The target is a protein from Streptomyces niveus that contains the C-terminal domain of a TetR/AcrR family transcriptional regulator. The binding site is mostly helical, with many hydrophobic side chains, and takes in the very start of the chain.

Target sequence: MSQLTTALTQPQLLQLRRLITANADTFPDLGAAWYAQGFERVLATLAATFQHLTDHGLLRIDDPLLAANHFSGMLLWIPVNKAMFHGGPQHTQAELDHCADEGVRVFLAAYR

Starting nanobody: EVQLVESGGGLVQAGGSLRLSCVASGITFSILAMAWYRQPPGNERDWVATILFSLPFYADSVKGRFTVSRDNAKNTLYLQMNSLEPEDTATYYCWDHFNRIWGQGTLVTVSS

The predicted pose of the binder on its target:
């Protein structure tokens, strides 16, 4: 599970996220496009996967898109939010692995 | 353009084993969700297994006999099939949820 958190906390992606966020008022269309082409596509993929697994009785999800947001939030909030205020990644691989493992455990407790 | 190429199919006796591979070419396949499906002769395409990052999920009919795994460094998805039965005879396809593409399929024939 840490592969998602590792990918989204790459220094180049964090730098781009900060740049777009800082300029969202001036260039709202750029911010919206970045979000739609990146994170919304990830959420849509997760939602489709969760719907499929629910249809097969492996998960219990009423709102797959909301569940995709819960999943992403549980895995990413801590490492990404901190990194946005410190000029770069503020995590070891062990910390990323722990956040991801615990995020998955909480998600499955709610949606299994 | 991303393409998925399955291999490893063939003729095998009941009780035997096969390992299928699905290699992505072009842009690297998604680290998110990949799946195996199968289409028995004259029937609809059925879900077999999904891997969400490193979390595997299985259809009841293959649980305990099949193992899905992946090697992201090689852009390869695997399906280890053990204790094969004649009912496992099908063309096996890999599916990339993020890029929304199918492989071309590889035929598995299990003789009694």
């Amino acid at each position: 599970m840490s592969q998602l958190t590792t990918a989204l906390t790459q220094p180049q992606l964090l730098q781009l996220r900060r740049l777009i966020t800082a300029n969202a008022d001036t260039f709202p269309d750029l911010g919206a496009a970045w979000y739609a082409q990146g994170f919304e596509r990830v959420l849509a993929t997760l939602a489709a996967t969760f719907q499929h697994l629910t249809d097969h009785g492996l998960l219990r999800i009423d709102d797959p898109l909301l569940a995709a947001n819960h999943f992403s939030g549980m895995l990413l909030w801590i490492p990404v939010n901190k990194a946005m205020f410190h000029g770069g990644p503020q995590h070891t691989q062990a910390e990323l692995d722990h956040c991801a493992d615990e995020g998955v455990r909480v998600f499955l407790a709610a949606y299994r | 353009e991303v393409q998925l190429v399955e291999s490893g199919g063939g003729l095998v006796q009941a009780g035997g084993s096969l390992r299928l591979s699905c290699v992505a070419s072009g842009i690297t396949f998604s680290i998110l969700a990949m799946a195996w499906y199968r289409q028995p002769p004259g029937n609809e395409r059925d879900w077999v297994a999904t891997i969400l990052f490193s979390l595997p999920f299985y259809a009841d009919s293959v649980k305990g006999r099949f193992t899905v795994s992946r090697d992201n460094a090689k852009n390869t998805l695997y399906l280890q099939m053990n204790s094969l039965e004649p009912e496992d005879t099908a063309t096996y396809y890999c599916w990339d949820h993020f890029n929304r593409i199918w492989g071309q399929g590889t035929l598995v024939t299990v003789s009694s």

All structures and outcomes here come from computation, and none has been tested by experiment. Residues are numbered sequentially along each chain, not by an antibody scheme. Each round makes substitutions in the template, the best binder so far.

The starting nanobody uses all three CDR loops, plus two framework residues: Trp47 hydrogen-bonds to the target's His52, and Asn72 to its Gln3.

Q: What happens with Leu32→Gln in CDR1 and Phe98→Pro in CDR3?

A: The pair comes out far behind in the prediction, with no reliable pose. Both original residues pack against the target's Val42 and Thr45, and Phe98 also makes a backbone hydrogen bond to its Arg41. Glutamine adds polarity and proline constrains the backbone, so either could be responsible.

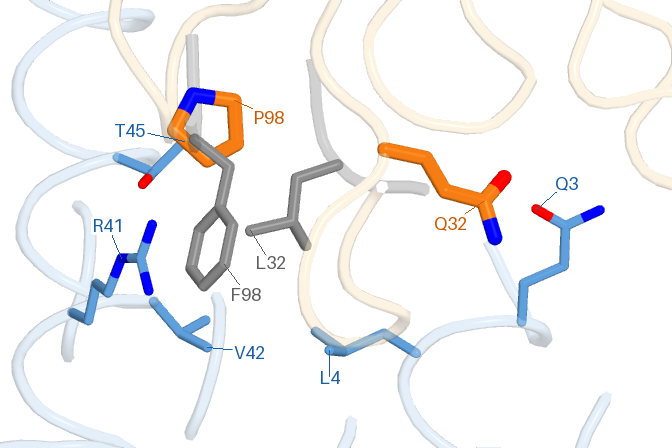
Leu32→Gln and Phe98→Pro laid onto the template's pose near target Arg41, Val42 and Thr45, with old side chains gray, new ones orange and target residues blue. Each close-up shows one of several predicted models, with close polar atoms joined by dashes; only those that persist from model to model count as bonds in the text.

Q: How about Leu32→Ala with Asn99→Pro in CDR3?

A: This variant falls far behind, and its placement is uncertain. Alanine probably cannot reach across the target's Val42 and Thr45 as leucine does. Asn99 only grazes target Arg41, but a proline there could reshape the loop.

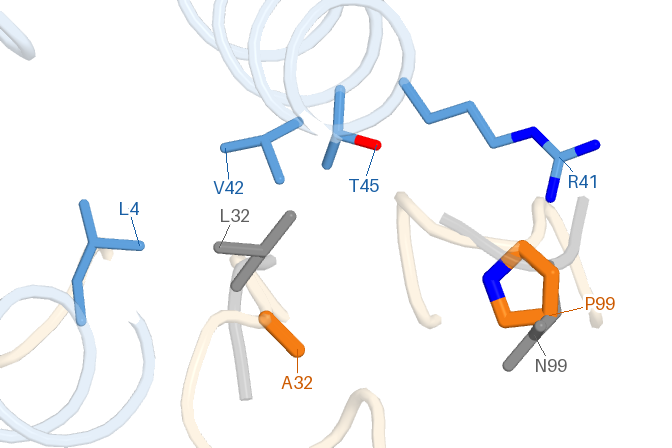
Leu32→Ala and Asn99→Pro beside target Arg41, Val42 and Thr45.

Q: What does Phe57→His do in CDR2?

A: Alone, it puts the design far behind, without a dependable pose. Phe57 lies against the target's Leu53 and Leu58. Histidine's smaller, more polar ring is likely a poor partner for those leucines.

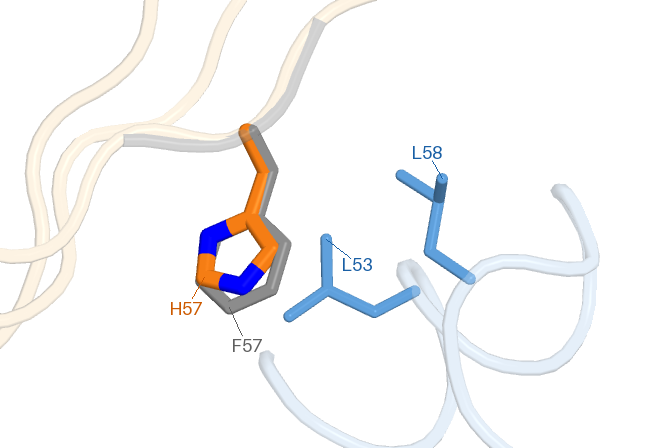
Phe57→His laid onto the template's pose, with target Leu53 and Leu58.

Q: How do Ile31→Leu and Ala33→Tyr fare in CDR1?

A: They finish far behind the template, and no convincing complex forms in the model. Ile31 touches the target's Gln3, while Ala33 sits against its Thr49. Crowding by tyrosine is plausible, though the two effects cannot be separated.

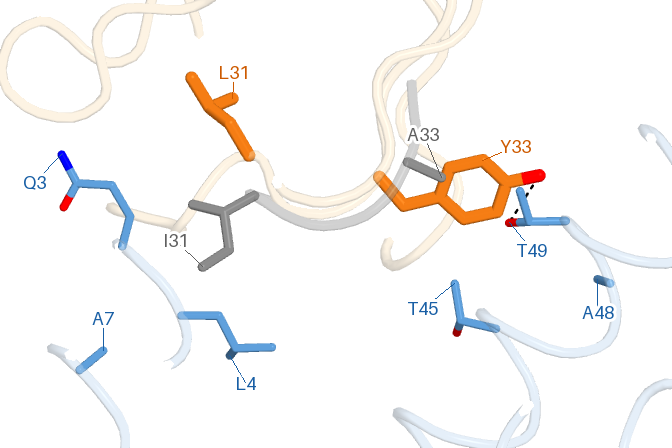
Ile31→Leu and Ala33→Tyr near target Gln3, Ala48 and Thr49.

Q: And Leu32→Asp?

A: The prediction puts it far behind and finds no trustworthy pose. Burying a charge against the target's Val42 and Thr45 would mean stripping away its water with little in return, which suggests this spot prefers a hydrocarbon.

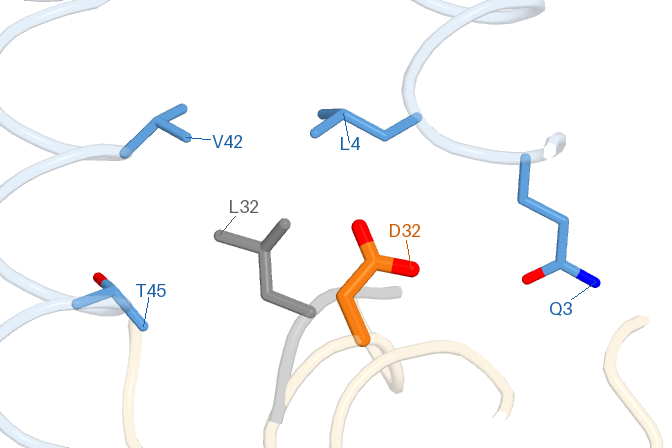
Leu32→Asp laid onto the template's pose near target Val42 and Thr45.

Q: What about His97→Leu in CDR3?

A: It comes out behind, with the binding arrangement unresolved. His97 only brushes the target's Thr45 and Thr49, so lost contacts explain little. The position may favor a polar side chain.

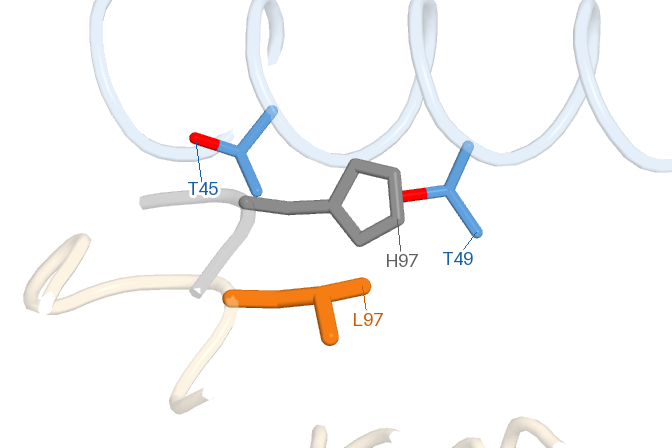
His97→Leu beside target Thr45 and Thr49.

Q: What comes of Ile31→Trp in CDR1 with Phe53→Trp in CDR2?

A: The result is about level with the template, which stays in place. Trp53 keeps phenylalanine's contacts with target Met1, Leu4 and Phe71 and extends to Leu75, and binder Phe57 picks up target Leu59. However, Trp31 finds no lasting partner, and binder Trp47 loses its hydrogen bond to target His52. Gains and losses may cancel.

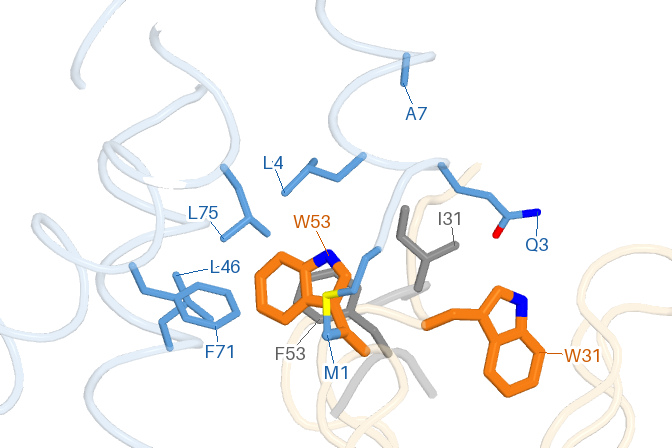
Ile31→Trp and Phe53→Trp among target Met1, Gln3, Leu4, Phe71 and Leu75.

Q: Where do Ile31→Val and Phe57→Leu land?

A: They land far behind, with no credible pose. Both side chains shrink, one beside the target's Gln3 and the other against its Leu53 and Leu58. Together with the histidine result, this hints that binder position 57 needs a large hydrophobic ring, although valine could share the blame.

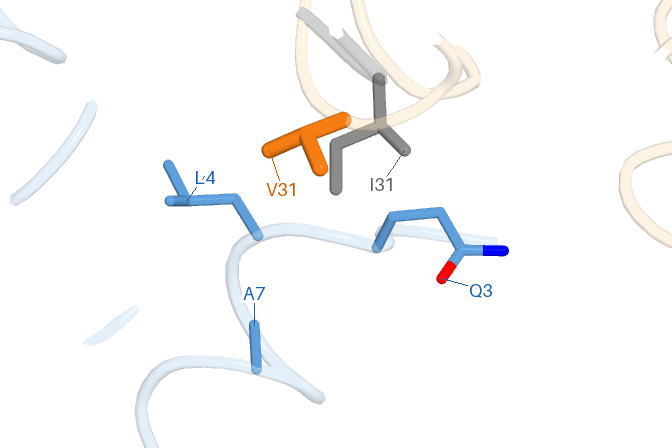
Ile31→Val near target Gln3, Leu4 and Ala7.

Q: What is the effect of Leu32→Ile with Leu55→Ile in CDR2?

A: The prediction is essentially unchanged, and the template is retained. Ile32 still meets the target's Val42 and Thr45 and adds Leu46, while Ile55 holds target Val104 but lets go of Met1. Preserving size and hydrophobicity seems to preserve the fit.

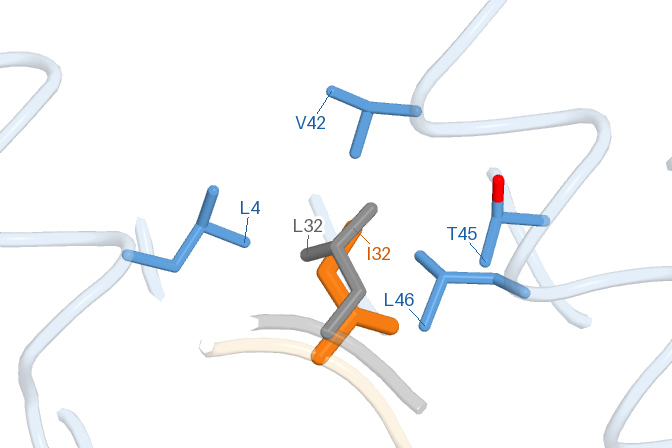
Leu32→Ile with target Val42, Thr45 and Leu46.

Q: How does Leu55→Trp compare?

A: Tryptophan comes out behind, leaving the pose in doubt. Leu55 rests on the target's Met1 and Val104, where a broad double ring may be too bulky.

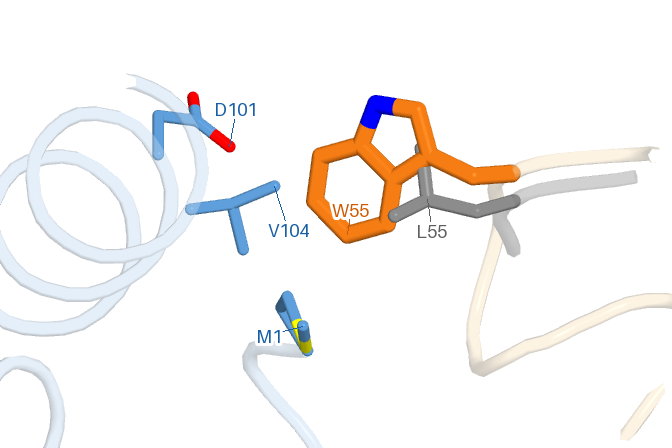
Leu55→Trp near target Met1, Asp101 and Val104.

Q: What follows from Leu32→Tyr and Phe53→Leu?

A: The design drops far behind and cannot be placed reliably. Tyrosine brings bulk and a hydroxyl to the target's Val42 and Thr45, while leucine offers less surface to its Met1, Leu4 and Phe71. This round cannot tell the two apart.

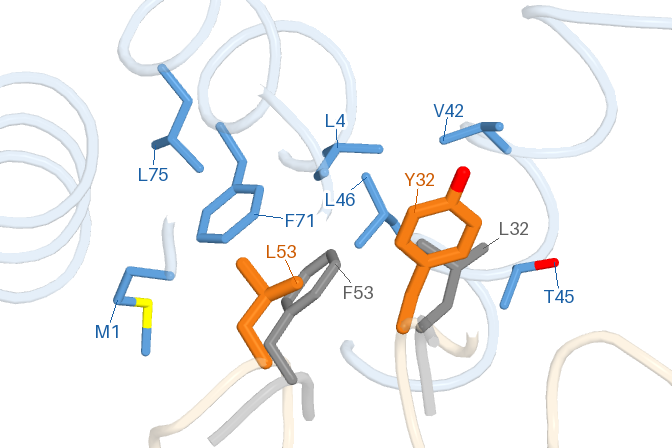
Leu32→Tyr and Phe53→Leu with target Met1, Leu4, Val42, Thr45 and Phe71.

Q: What about Thr50→Lys and Phe53→Ile, both in CDR2?

A: These end up far behind, without a settled pose. Thr50 sits just within reach of the target's Thr49, His52 and Leu53, where a long, charged lysine may not fit. Isoleucine also removes the ring that meets target Phe71.

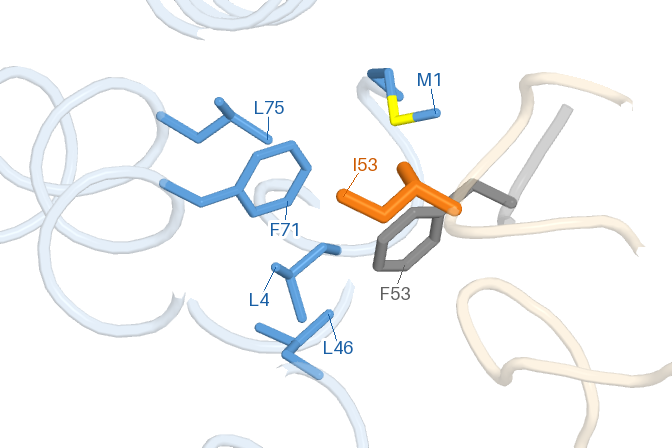
Phe53→Ile laid onto the template's pose near target Met1, Leu4 and Phe71.

Q: How does Phe53→Tyr perform?

A: It runs about even with the template and is not kept. The ring stays on target Met1 but leaves Leu4 and Phe71 for Ser2, Ala100 and Val104, and hydrogen-bonds to target Asp101. Binder Phe57 gains target Leu59, while binder Trp47 loses its bond to target His52. One set of interactions appears to be traded for a comparable one.

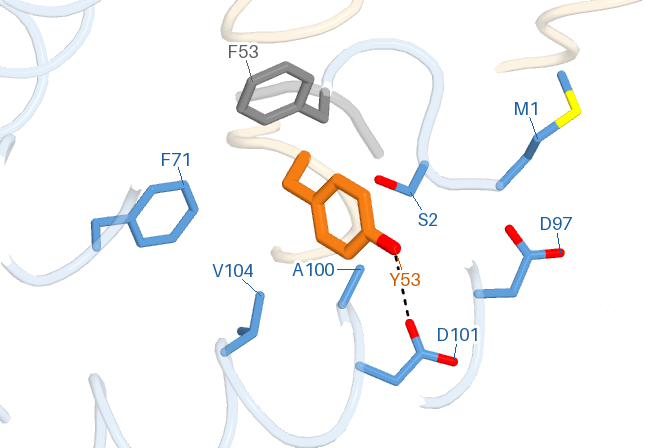
Phe53→Tyr with target Met1, Ser2, Ala100, Asp101 and Val104.

Q: What do Thr50→Asn and Phe98→Asp produce?

A: A design that trails far behind, with no clear pose. Aspartate might seem a natural partner for the target's Arg41, but it gives up the ring that covers that residue, Val42 and Thr45. That loss is a likely cause, though Asn50 is not tested separately.

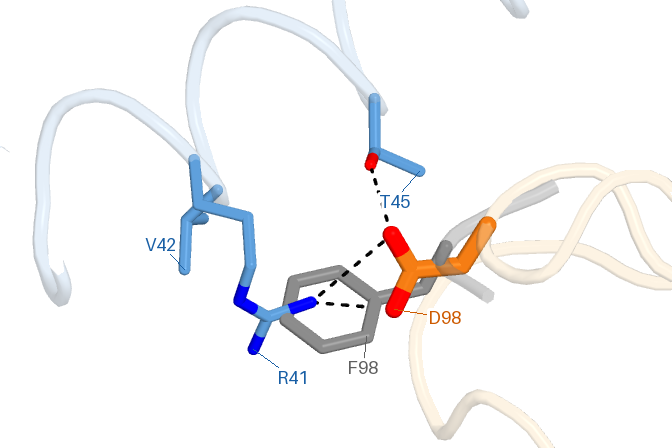
Phe98→Asp beside target Arg41, Val42 and Thr45.

Q: What happens with Ile31→Phe and Phe53→Leu?

A: The pair comes out ahead in the prediction and becomes the template. Phe31 keeps the contact with target Gln3 and reaches Leu4. Leu53 of the binder retains target Met1 and Phe71 but releases Leu4, so one loop may be taking over from the other. Binder Trp47 also stops touching the target's Leu53.

Neither substitution can claim the gain alone. Since Phe53→Leu is workable here, Leu32→Tyr becomes the likelier cause of that earlier pair's setback.

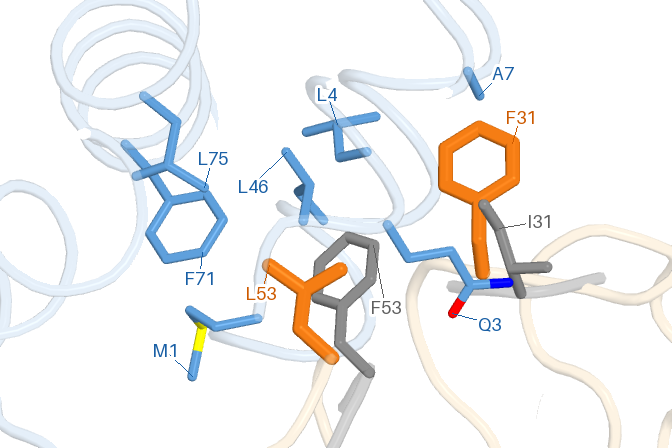
Ile31→Phe and Phe53→Leu with target Met1, Gln3, Leu4 and Phe71.

Q: How do Phe31→Arg and Leu53→Ile fare?

A: They fall behind the new template. Arg31 hardly reaches the target's Gln3 and no longer covers Leu4, although Ile53 touches target Met1, Leu4 and Phe71. Binder Trp47 regains target Leu53 but loses its hydrogen bond to His52. Losing that bond or the ring at binder position 31 could account for the decline.

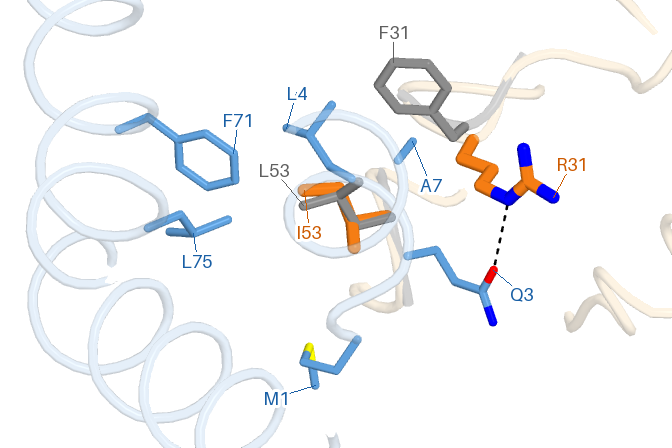
Phe31→Arg and Leu53→Ile near target Met1, Gln3, Leu4 and Phe71.

Q: What does His97→Glu do?

A: Glutamate comes out ahead and is carried forward. Where histidine made only glancing contact, it packs against the target's Thr45 and Ala48. Binder Trp47 recovers target Leu53, and binder Leu52 gains target Thr49. No salt bridge appears, so the benefit may lie in closer seating. Given leucine's earlier result, a flexible side chain with a polar tip seems to suit this spot.

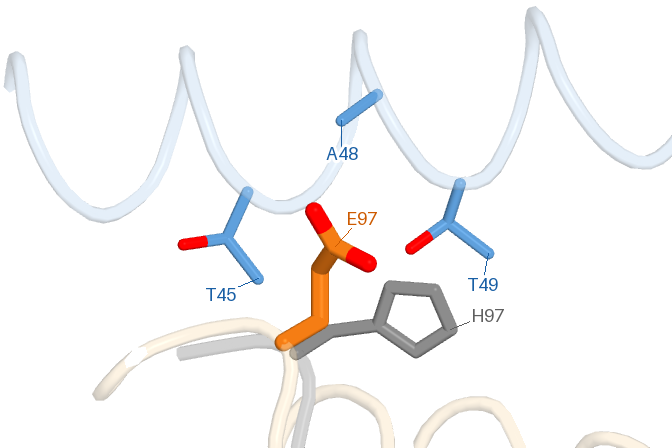
His97→Glu with target Thr45, Ala48 and Thr49.

Q: And Leu53→Glu with Ser54→Gly in CDR2?

A: Together they move ahead and form the next template. Glu53 keeps leucine's packing on target Leu4 and Phe71, adds Ser2 and Gln3, and hydrogen-bonds to Ser2 and the backbone of Gln3 and Leu4. This resembles helix capping, in which a carboxylate accepts bonds from the exposed amide groups at a helix's start.

Gly54 gives up serine's hydrogen bond to the backbone of target Met1, but may let the loop adjust, so the credit stays with the pair. Binder Leu55 also leaves target Met1, while binder Phe29 gains target Ala7.

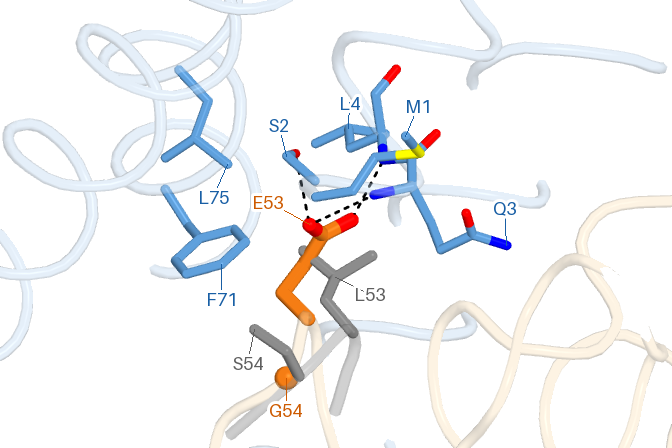
Leu53→Glu and Ser54→Gly with target Met1, Ser2, Gln3, Leu4 and Phe71.

Q: What results from Glu53→Arg and Phe57→Ala?

A: The variant comes out far behind and adopts a different pose. Arg53 rests on target Val104, without glutamate's hydrogen bonds to the start of the helix. Of the target's Leu53, Leu58 and Leu59, Ala57 keeps only Leu58. Either loss could unseat the loop.

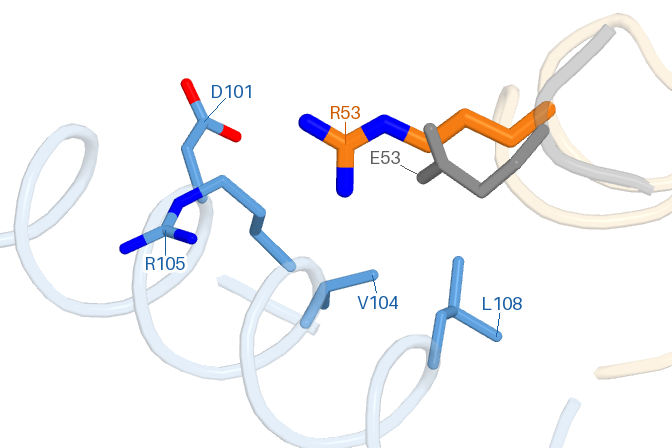
Glu53→Arg with the old binder laid onto the new pose, near target Asp101, Val104, Arg105 and Leu108.

The best design carries Ile31→Phe, Phe53→Glu (by way of leucine), Ser54→Gly and His97→Glu. It comes out far ahead of the starting nanobody, with a confidently predicted interface.

Final nanobody: EVQLVESGGGLVQAGGSLRLSCVASGITFSFLAMAWYRQPPGNERDWVATILEGLPFYADSVKGRFTVSRDNAKNTLYLQMNSLEPEDTATYYCWDEFNRIWGQGTLVTVSS

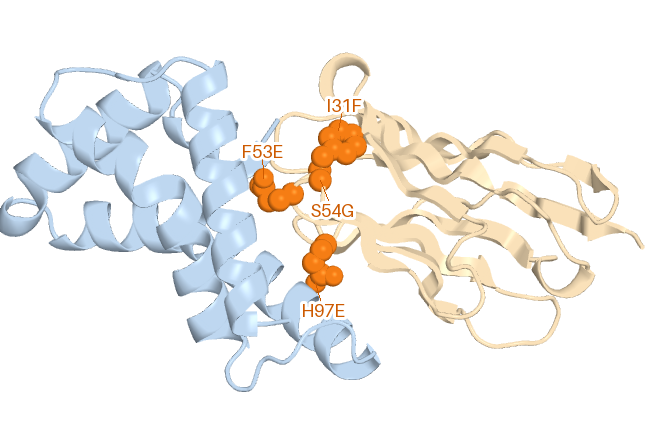
The whole final complex, with the target pale blue, the binder pale orange and side chains that differ from the start as orange spheres.

For this target, the predictions favor hydrophobic packing along the helices with a few well-placed polar groups. Binder position 32 suits leucine or isoleucine against target Val42, Thr45 and Leu46, with Phe98 alongside, reaching target Arg41. Binder Phe57 and Trp47 cover the patch around target Leu53 and Leu58, and a medium aliphatic residue at binder position 55 meets target Val104.

Near the target's N-terminus, the favored combination is Phe31, Glu53 and Gly54 on the binder. Position 53 accepts several hydrophobic side chains, but the best design uses glutamate there to hydrogen-bond to the start of the helix. Glutamate is also preferred at binder position 97, against target Thr45 and Ala48.

The predictions argue against aspartate at binder position 32, tryptophan at 55, histidine at 57 and leucine at 97. On weaker evidence from paired substitutions, they also discourage shrinking Phe57, replacing Phe98 or Thr50, enlarging Leu32 or Ala33, putting proline in CDR3, and placing arginine at 31 or 53.